Student: The target is cinnamoyl ester hydrolase from Pseudomonadota: MTQRGRLYGCPVEFALDALGGKWKTVIIARIKQGPLRYSELRRMIPSLSDKMLTQRLADLVEIGFVVLETSPDGKGRYALTERGQDLAAALQALYDWGSVHGRAEGVRFRSDIEAAA

The starting antibody Fv, numbered sequentially along each chain, is: VH: QVQLVQSGSEVKKPGASVKVSCKASGYTFEDLKISWVRQAPGQGLEWMGWILPISGYTKYGNNLQGRVTVTTDTSTATAYMEVRSLTSDDTAVYYCARPAIIGFNFTPAVWGQGTLVTVSS VL: DVVMTQSPLSLPVTLGQPASISCRSSQSLDDRFGKASLNWFQQRPGQSPRRLIYKVSNRSSGVPDRFSGSGSGTTFTLKISRVEAEDVGIYYCMQDKKYPYTFGQGTKVEIK

Co-folded model of the target and the binder:
Amino acid sequence: MTQRGRLYGCPVEFALDALGGKWKTVIIARIKQGPLRYSELRRMIPSLSDKMLTQRLADLVEIGFVVLETSPDGKGRYALTERGQDLAAALQALYDWGSVHGRAEGVRFRSDIEAAA
Amino acid sequence: QVQLVQSGSEVKKPGASVKVSCKASGYTFEDLKISWVRQAPGQGLEWMGWILPISGYTKYGNNLQGRVTVTTDTSTATAYMEVRSLTSDDTAVYYCARPAIIGFNFTPAVWGQGTLVTVSS
Amino acid sequence: DVVMTQSPLSLPVTLGQPASISCRSSQSLDDRFGKASLNWFQQRPGQSPRRLIYKVSNRSSGVPDRFSGSGSGTTFTLKISRVEAEDVGIYYCMQDKKYPYTFGQGTKVEIK
Repeated sequence: MTQRGRLYGCPVEFALDALGGKWKTVIIARIKQGPLRYSELRRMIPSLSDKMLTQRLADLVEIGFVVLETSPDGKGRYALTERGQDLAAALQALYDWGSVHGRAEGVRFRSDIEAAA
Repeated sequence: QVQLVQSGSEVKKPGASVKVSCKASGYTFEDLKISWVRQAPGQGLEWMGWILPISGYTKYGNNLQGRVTVTTDTSTATAYMEVRSLTSDDTAVYYCARPAIIGFNFTPAVWGQGTLVTVSS
Repeated sequence: DVVMTQSPLSLPVTLGQPASISCRSSQSLDDRFGKASLNWFQQRPGQSPRRLIYKVSNRSSGVPDRFSGSGSGTTFTLKISRVEAEDVGIYYCMQDKKYPYTFGQGTKVEIK
């Protein structure tokens, strides 16, 4: 038992550890719509530096949420794996909770500001 | 509010092409995919495909394979859908649509008003 | 292709009474966690479609709570708890799990 795999206090701790670090969920949201090249992700998330984007993509590939694939047009793009696709539903639930409870407490979200631009 | 405004109705002869436009406003156009769905008179909905404007990446349905091209012009925030080699079976209302927000669900939520394309000899 | 089959195709209802529309898919629409890629759209006479429900049971913004969705696997239901005059139109289920995305043939709801 103690010699195999990591021990977490509960499944939620495992999930939060996997998603830890800034920007992972933002990147997943963009790729969820369809495969994207590195430069396209940079344009969609202009506040994210090259260093940070490179590291977060490497992290997401290592944990098996994202893969670099060749698209039908022959270009390499980052896509969600099946494991990454499964995660999108959980992230939508967190999004919905945060939206309701954050607004009830007067929290402002960048998505609201971006919609006004 | 967010709007998708489509070009006006068209009448075409068999063998011609049609290009329908869908002008977006009220959000960052590049950030959300645009889907195209058609509806023949008195019939149900048929998904034709989508485009992600930031990348130009597309997916198409099977029934119009090879005859449909979707594109975007990000400088005008406009999506386009072209059907070539028209037949009377292509008579339909053509809709563009987009997801509600940049979240984790991207089903079509906001729809254009539709563009009637009539193909008659 | 995933075939989506709705029943009934025509549903005359009395104002204030419940309505129920069934949708069946030829393949399971579930993800590994039991949430299905099954969505519902409403098309009022002369109007564009509008999304009512996504991912089985999530109501879109501005959709009244008299609309609810349920189901899993291959069988799904849209319910209207008390039909109002504005609910007249055609209702479509749609799957977006597998390409090509496909719609049911529609259920026409009418006030009798």

Tutor: Every structure and outcome we discuss is a prediction, and none rests on a binding measurement.

Student: The first variant combines HC Asp31→Glu, Ser55→Thr and Phe104→Leu with LC Phe33→Tyr. What do the original residues do?

Tutor: HC Asp31 meets target Gln33 and Met44, HC Ser55 grazes the Pro35 loop, and LC Phe33 touches target Asp86. HC Phe104, in CDR-H3, nestles among target Thr25, Ile28, Ala29, Leu91, Gln92 and Tyr95. The variant underperforms the start in silico by a wide margin, with no reliable pose. Losing the ring from that largely nonpolar pocket is a plausible cause, though the mutations cannot be separated.

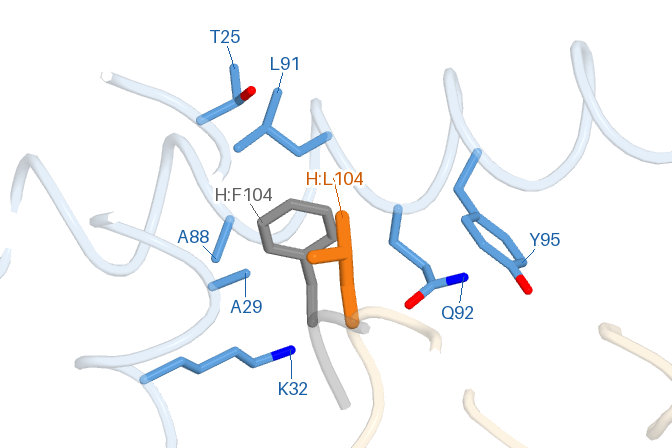
HC Phe104→Leu near target Ala29, Leu91 and Tyr95, with the old side chain gray, the new one orange and target residues blue. The close-ups each come from a single predicted structure, whose polar contacts are dashed; the text counts only contacts that most of the models share.

Student: What about HC Leu52→Arg, Tyr57→His and Phe104→Ile, with LC Asp31→Leu?

Tutor: Besides the pocket residue, these replace HC Leu52 against target Gln33, Gly34 and Leu36, HC Tyr57 against Pro35, and LC Asp31, which skims Ala89. This also underperforms in silico, and its placement is uncertain. Isoleucine is greasy but may not fill the space a flat ring does.

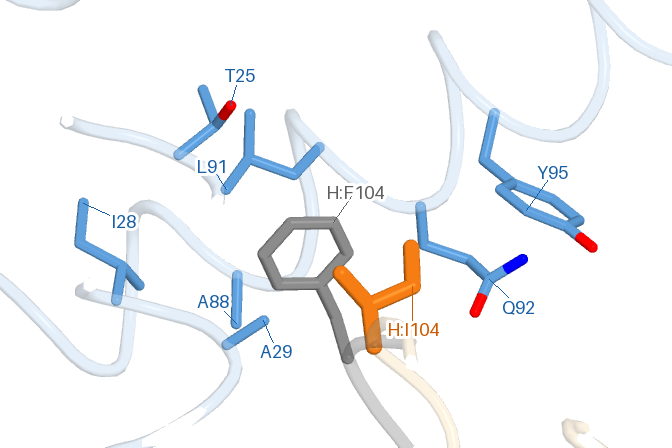
HC Phe104→Ile among target Ile28, Leu91 and Tyr95.

Student: And HC Gly26→Val, Ser55→Ala, Ile102→Gln and Phe104→Val?

Tutor: HC Gly26 brushes target Ala115, and HC Ile102 rests on Arg30; the other two sit at the Pro35 loop and the pocket. In silico it underperforms the start. There is no trustworthy pose to inspect, but valine would leave still more of the pocket empty.

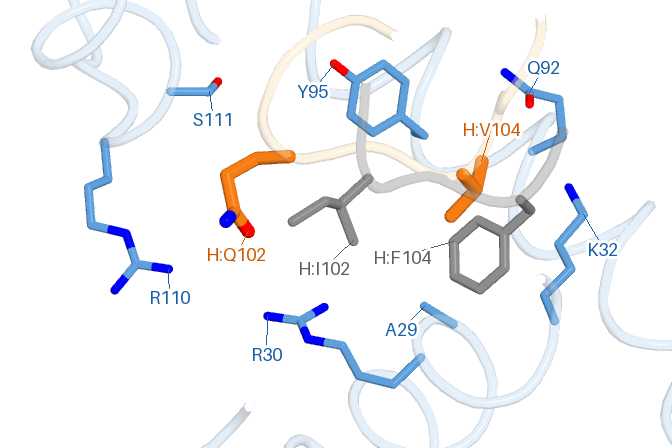
HC Phe104→Val and Ile102→Gln near target Ala29, Arg30 and Tyr95.

Student: Suppose HC Ser55→Thr and Phe104→Leu come with HC Thr28→Val, at a position with no lasting target contact.

Tutor: That underperforms in silico too, again without a settled pose. Every variant so far removes HC Phe104, which makes it the common suspect, although HC Ser55 often changes alongside it.

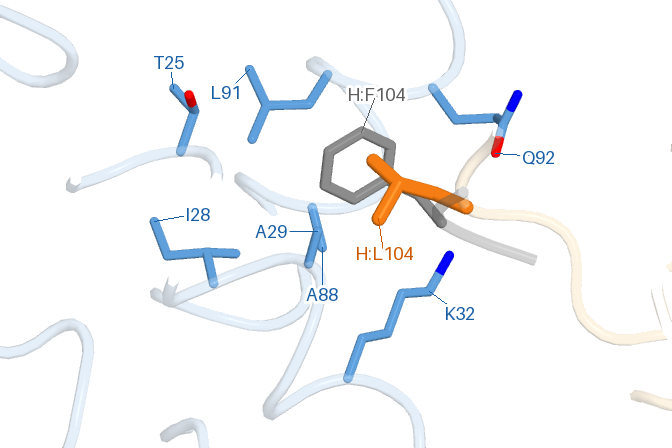
HC Phe104→Leu beside target Thr25, Ile28 and Leu91.

Student: How about HC Leu52→Gln, Ile101→Asn and Asn105→Tyr?

Tutor: HC Leu52 lies along the target's Gly34 loop, HC Ile101 touches Tyr95, and HC Asn105 makes a backbone hydrogen bond with Gln92. This variant outperforms the start in silico and becomes the running best. HC Gln52 stays against target Gly34, HC Asn101 keeps Tyr95, and HC Tyr105 lies on Ala88 and Gln92. A second ring covering that helix may help, as may polar residues replacing greasy ones at the edges.

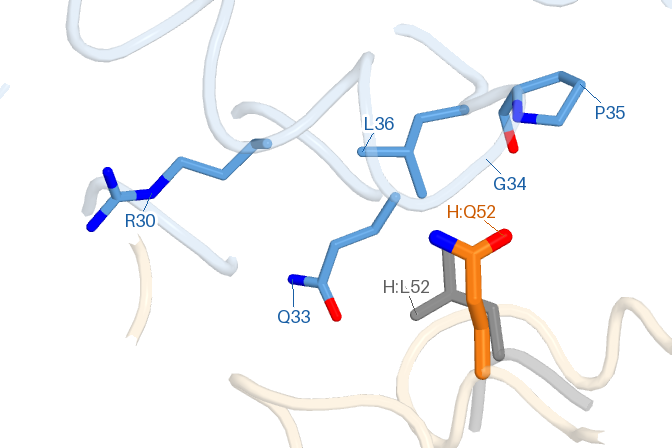
HC Leu52→Gln beside target Gln33, Gly34 and Leu36.

Student: Building on that, what do HC Lys33→Arg and Phe106→Ser do?

Tutor: HC Lys33 has a backbone hydrogen bond with target Gln33, while HC Phe106 leans on Lys32 and Gln33. The pair outperforms the running best in silico, so both carry forward. HC Arg33 adds hydrogen bonds to the backbone of target Lys32 and Gln33, and HC Ser106 bonds to Gln33. Nearby, HC Asp31 gains a salt bridge with target Arg30. Exposed carbonyls at a helix end suit arginine's donors, and serine may give it room.

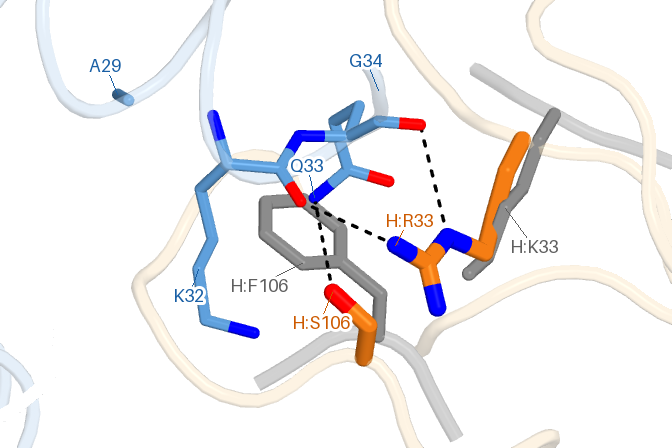
HC Lys33→Arg and Phe106→Ser around target Lys32 and Gln33.

Student: Next are HC Asp31→His, Ile102→Asn, Phe104→Lys and Tyr105→Phe.

Tutor: HC Asp31 holds that salt bridge, HC Ile102 touches target Ala29, Arg30 and Gln33, HC Phe104 fills the pocket, and HC Tyr105 covers Ala88, Ala89 and Gln92. In silico, the variant underperforms the running best heavily. HC His31 hydrogen-bonds to target Arg30 without the salt bridge, HC Asn102 shifts to Tyr95, and HC Phe105 stays on the helix. HC Lys104 retains only target Leu91, and putting a charge in a nonpolar pocket is probably costly.

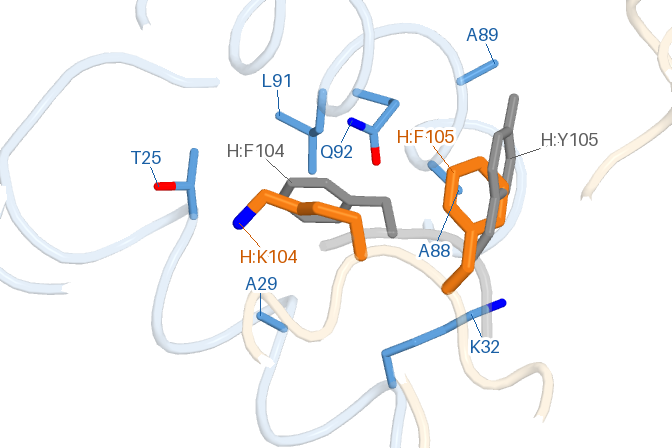
HC Phe104→Lys and Tyr105→Phe near target Ala88, Leu91 and Gln92.

Student: What of LC Asp30→Val and Ser60→Ala, where neither original residue steadily touches the target?

Tutor: The variant is about level with the running best in silico and is not kept. The replacements make no steady contact either, which probably explains the indifference.

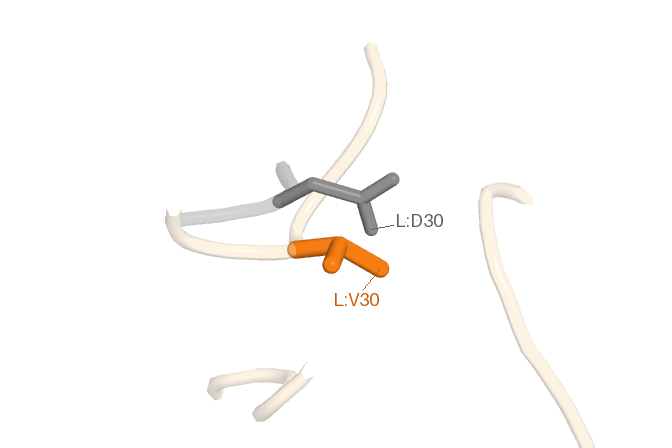
LC Asp30→Val, with no target residue close enough to be drawn.

Student: And HC Leu32→Tyr with Ser55→Arg?

Tutor: HC Leu32 rests against target Gln33. HC Ser55, in CDR-H2, now hydrogen-bonds to the backbone of target Pro35, touches Leu36 and has a backbone bond with Arg77. The variant underperforms badly in silico, and no dependable pose emerges. Both replacements are larger, and arginine would bring positive charge close to target Arg77, so crowding or repulsion could be responsible.

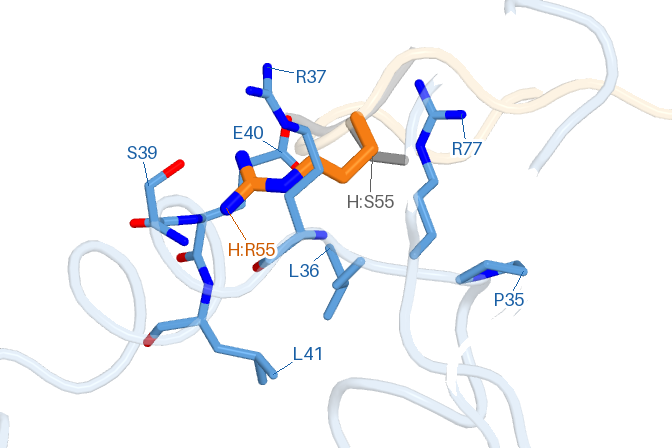
HC Ser55→Arg near target Pro35, Leu36 and Arg77, with the variant laid onto the earlier design's pose.

Student: What happens with HC Tyr57→Asp, Pro99→Ala, Gly103→Asp and Tyr105→Lys?

Tutor: HC Tyr57 lies against target Pro35, Ser71 and Arg77, and HC Tyr105 against the Ala88 helix. HC Pro99 and Gly103 only graze the target around Gln33. This underperforms by a large margin in silico, leaving the pose unresolved. Two contacting rings become charges, and replacing proline and glycine may reshape CDR-H3.

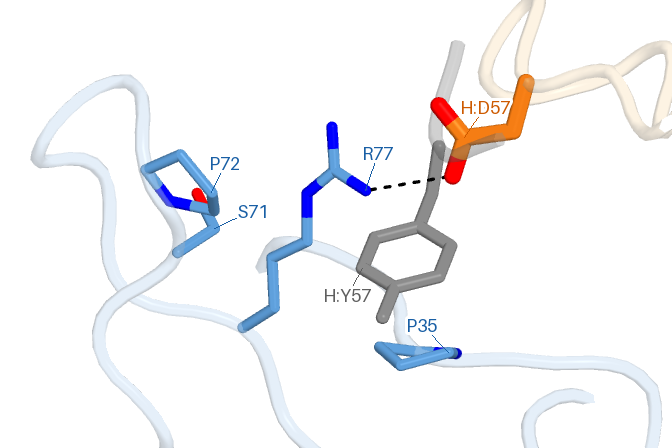
HC Tyr57→Asp near target Pro35, Ser71 and Arg77.

Student: How do HC Thr28→Phe and Asn101→Gln fare?

Tutor: HC Thr28 now hydrogen-bonds to target Glu114, and HC Asn101 touches Tyr95. In silico the result roughly ties the running best, which stays. HC Phe28 settles against target Arg110, Ile113 and Ala115, HC Gln101 keeps Tyr95, and HC Asp31 switches its salt bridge from Arg30 to Arg110. The gains near the target's tail may simply offset the losses.

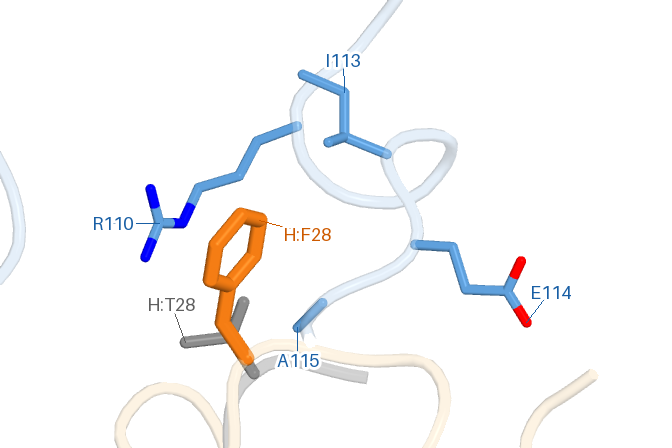
HC Thr28→Phe beside target Arg110, Ile113, Glu114 and Ala115.

Student: Then HC Leu32→Glu, Ile102→Ala and Ser106→Lys, whose original residues all contact target Gln33?

Tutor: Together they underperform the running best sharply in silico. HC Glu32 hardly reaches target Gln33, HC Ala102 moves to Tyr95, and HC Lys106 touches Gln33 without the hydrogen bond. HC Arg33 and Ser55 also lose their bonds to the backbone of target Lys32 and Pro35. New charges here may disturb a closely fitted polar network.

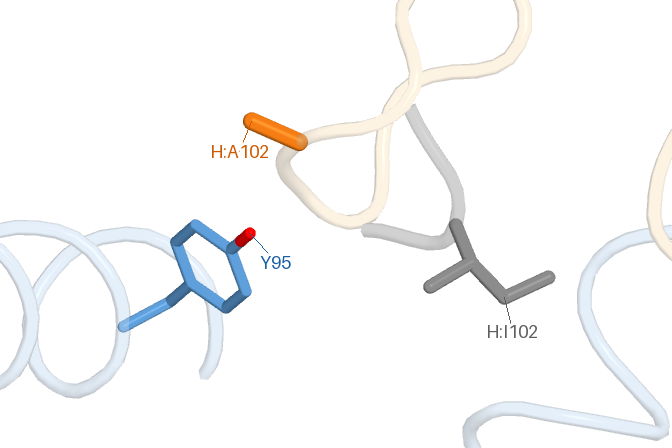
HC Ile102→Ala near target Tyr95, with the old binder laid onto the new pose.

Student: What about HC Ser55→Gln and Pro99→Asn with LC Phe33→Tyr?

Tutor: HC Ser55 grips the target's Pro35 loop, HC Pro99 skims Gln33, and LC Phe33 touches Asp86. The variant underperforms greatly in silico. LC Tyr33 gains a hydrogen bond to target Asp86, and HC Gln55 still bonds to Pro35, but it loses Leu36 and Arg77. HC Asn99 makes no steady contact, and HC Arg33 loses bonds to target Lys32 and Gln33. An extra bond at the edge apparently cannot offset disruption at the centre.

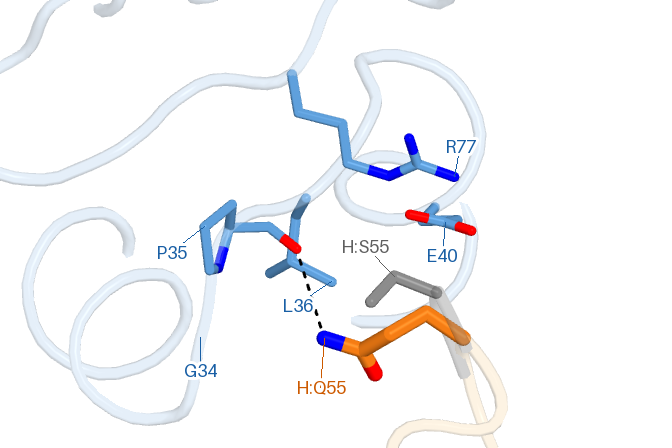
HC Ser55→Gln near target Pro35, Leu36 and Arg77.

Student: And HC Ser55→Phe and Tyr105→Asp with LC Arg32→Glu?

Tutor: The HC residues contact the target's Pro35 loop and Ala88 helix, and LC Arg32 forms a salt bridge with Asp86. In silico this underperforms severely, with no credible pose. Both new acids would lie near target Asp86, inviting repulsion, and phenylalanine cannot make serine's side-chain hydrogen bond.

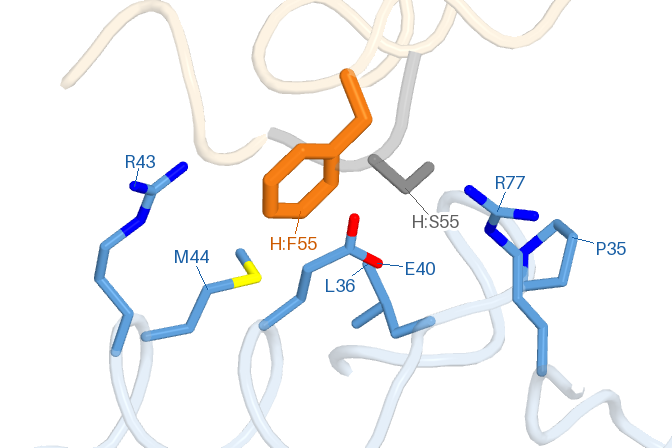
HC Ser55→Phe near target Pro35, Leu36, Glu40 and Arg77.

Student: Consider HC Ile54→Val, Ile102→Tyr and Ser106→Thr with LC Gly34→Ser.

Tutor: HC Ile54 touches target Glu40, Arg43 and Met44, HC Ile102 sits by Arg30, and HC Ser106 bonds to Gln33. LC Gly34 has no regular partner. This set outperforms the running best in silico and takes its place. HC Val54 fits against target Leu36, Glu40 and Met44, HC Tyr102 reaches Ser111, HC Thr106 touches Lys32, and LC Ser34 brushes Ala89. The fit may be a little snugger, but the contacts single out no cause.

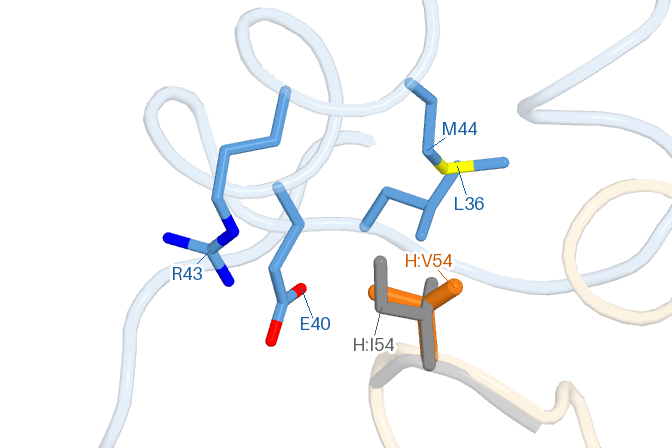
HC Ile54→Val among target Leu36, Glu40, Arg43 and Met44.

Student: From there, what about HC Arg33→Pro, Gln52→Leu and Ala109→Gly?

Tutor: HC Arg33 bonds to the backbone of target Lys32 and Gln33, HC Gln52 spans Gln33, Gly34 and Leu36, and HC Ala109 has no stable contact. The variant underperforms steeply in silico. HC Pro33 and Leu52 touch only target Gln33, HC Gly109 stays clear, and the salt bridge to Arg30 disappears. Proline has no hydrogen-bond donor, so losing arginine's network is a likely contributor.

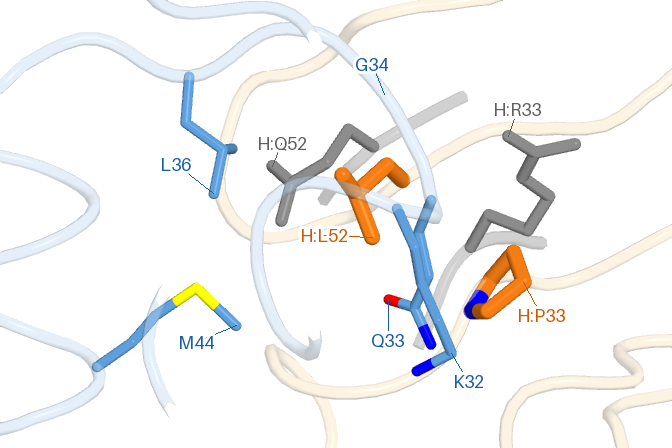
HC Gln52→Leu and Arg33→Pro near target Lys32, Gln33 and Gly34.

Student: And HC Gln52→Arg and Ser55→Asp with LC Arg32→Asn?

Tutor: The HC pair lines the target's loop from Gly34 to Leu36, and LC Arg32 pairs with Asp86. In silico it underperforms the running best by a long way, and its pose is unreliable. Asparagine cannot form the salt bridge, and the loop may accommodate the new charges poorly.

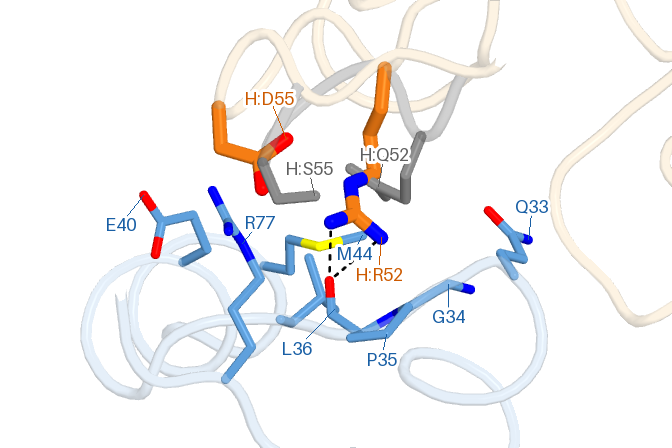
HC Gln52→Arg and Ser55→Asp near target Gly34, Pro35, Leu36 and Arg77.

Student: Which design is best overall?

Tutor: The one carrying HC Lys33→Arg, Leu52→Gln, Ile54→Val, Ile101→Asn, Ile102→Tyr, Asn105→Tyr and Phe106→Thr, plus LC Gly34→Ser. It far outperforms the start in silico, with a confidently predicted interface: VH: QVQLVQSGSEVKKPGASVKVSCKASGYTFEDLRISWVRQAPGQGLEWMGWIQPVSGYTKYGNNLQGRVTVTTDTSTATAYMEVRSLTSDDTAVYYCARPANYGFYTTPAVWGQGTLVTVSS VL: DVVMTQSPLSLPVTLGQPASISCRSSQSLDDRFSKASLNWFQQRPGQSPRRLIYKVSNRSSGVPDRFSGSGSGTTFTLKISRVEAEDVGIYYCMQDKKYPYTFGQGTKVEIK

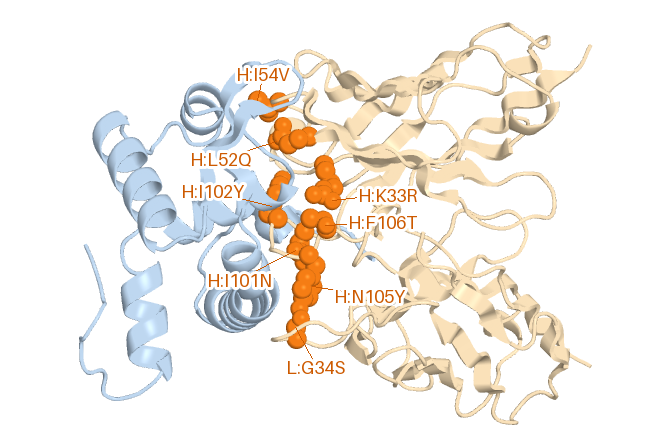
The whole final complex, with the target pale blue, the binder pale orange and side chains that differ from the start as orange spheres.

Student: So what does this target want from a binder?

Tutor: The predictions favor aromatic rings in CDR-H3: HC Phe104 in the pocket lined by target Ile28, Ala29, Leu91 and Tyr95, and HC Tyr105 across Ala88, Ala89 and Gln92. Around target Lys32 to Leu36 they favor hydrogen-bond donors at HC Arg33 and Ser55, with HC Gln52 and Tyr57 along the loop. Compact side chains suit HC 54 and 106. Complementary charges flank the site, with HC Asp31 facing target Arg30 and LC Arg32 facing target Asp86.

They disfavor aliphatic or charged replacements for HC Phe104, any tested substitute for HC Ser55, new charges at HC 32, 52, 105 or 106, and loss of the bridge to target Asp86. Because the mutations all come in groups, each preference is an inference from the overall pattern.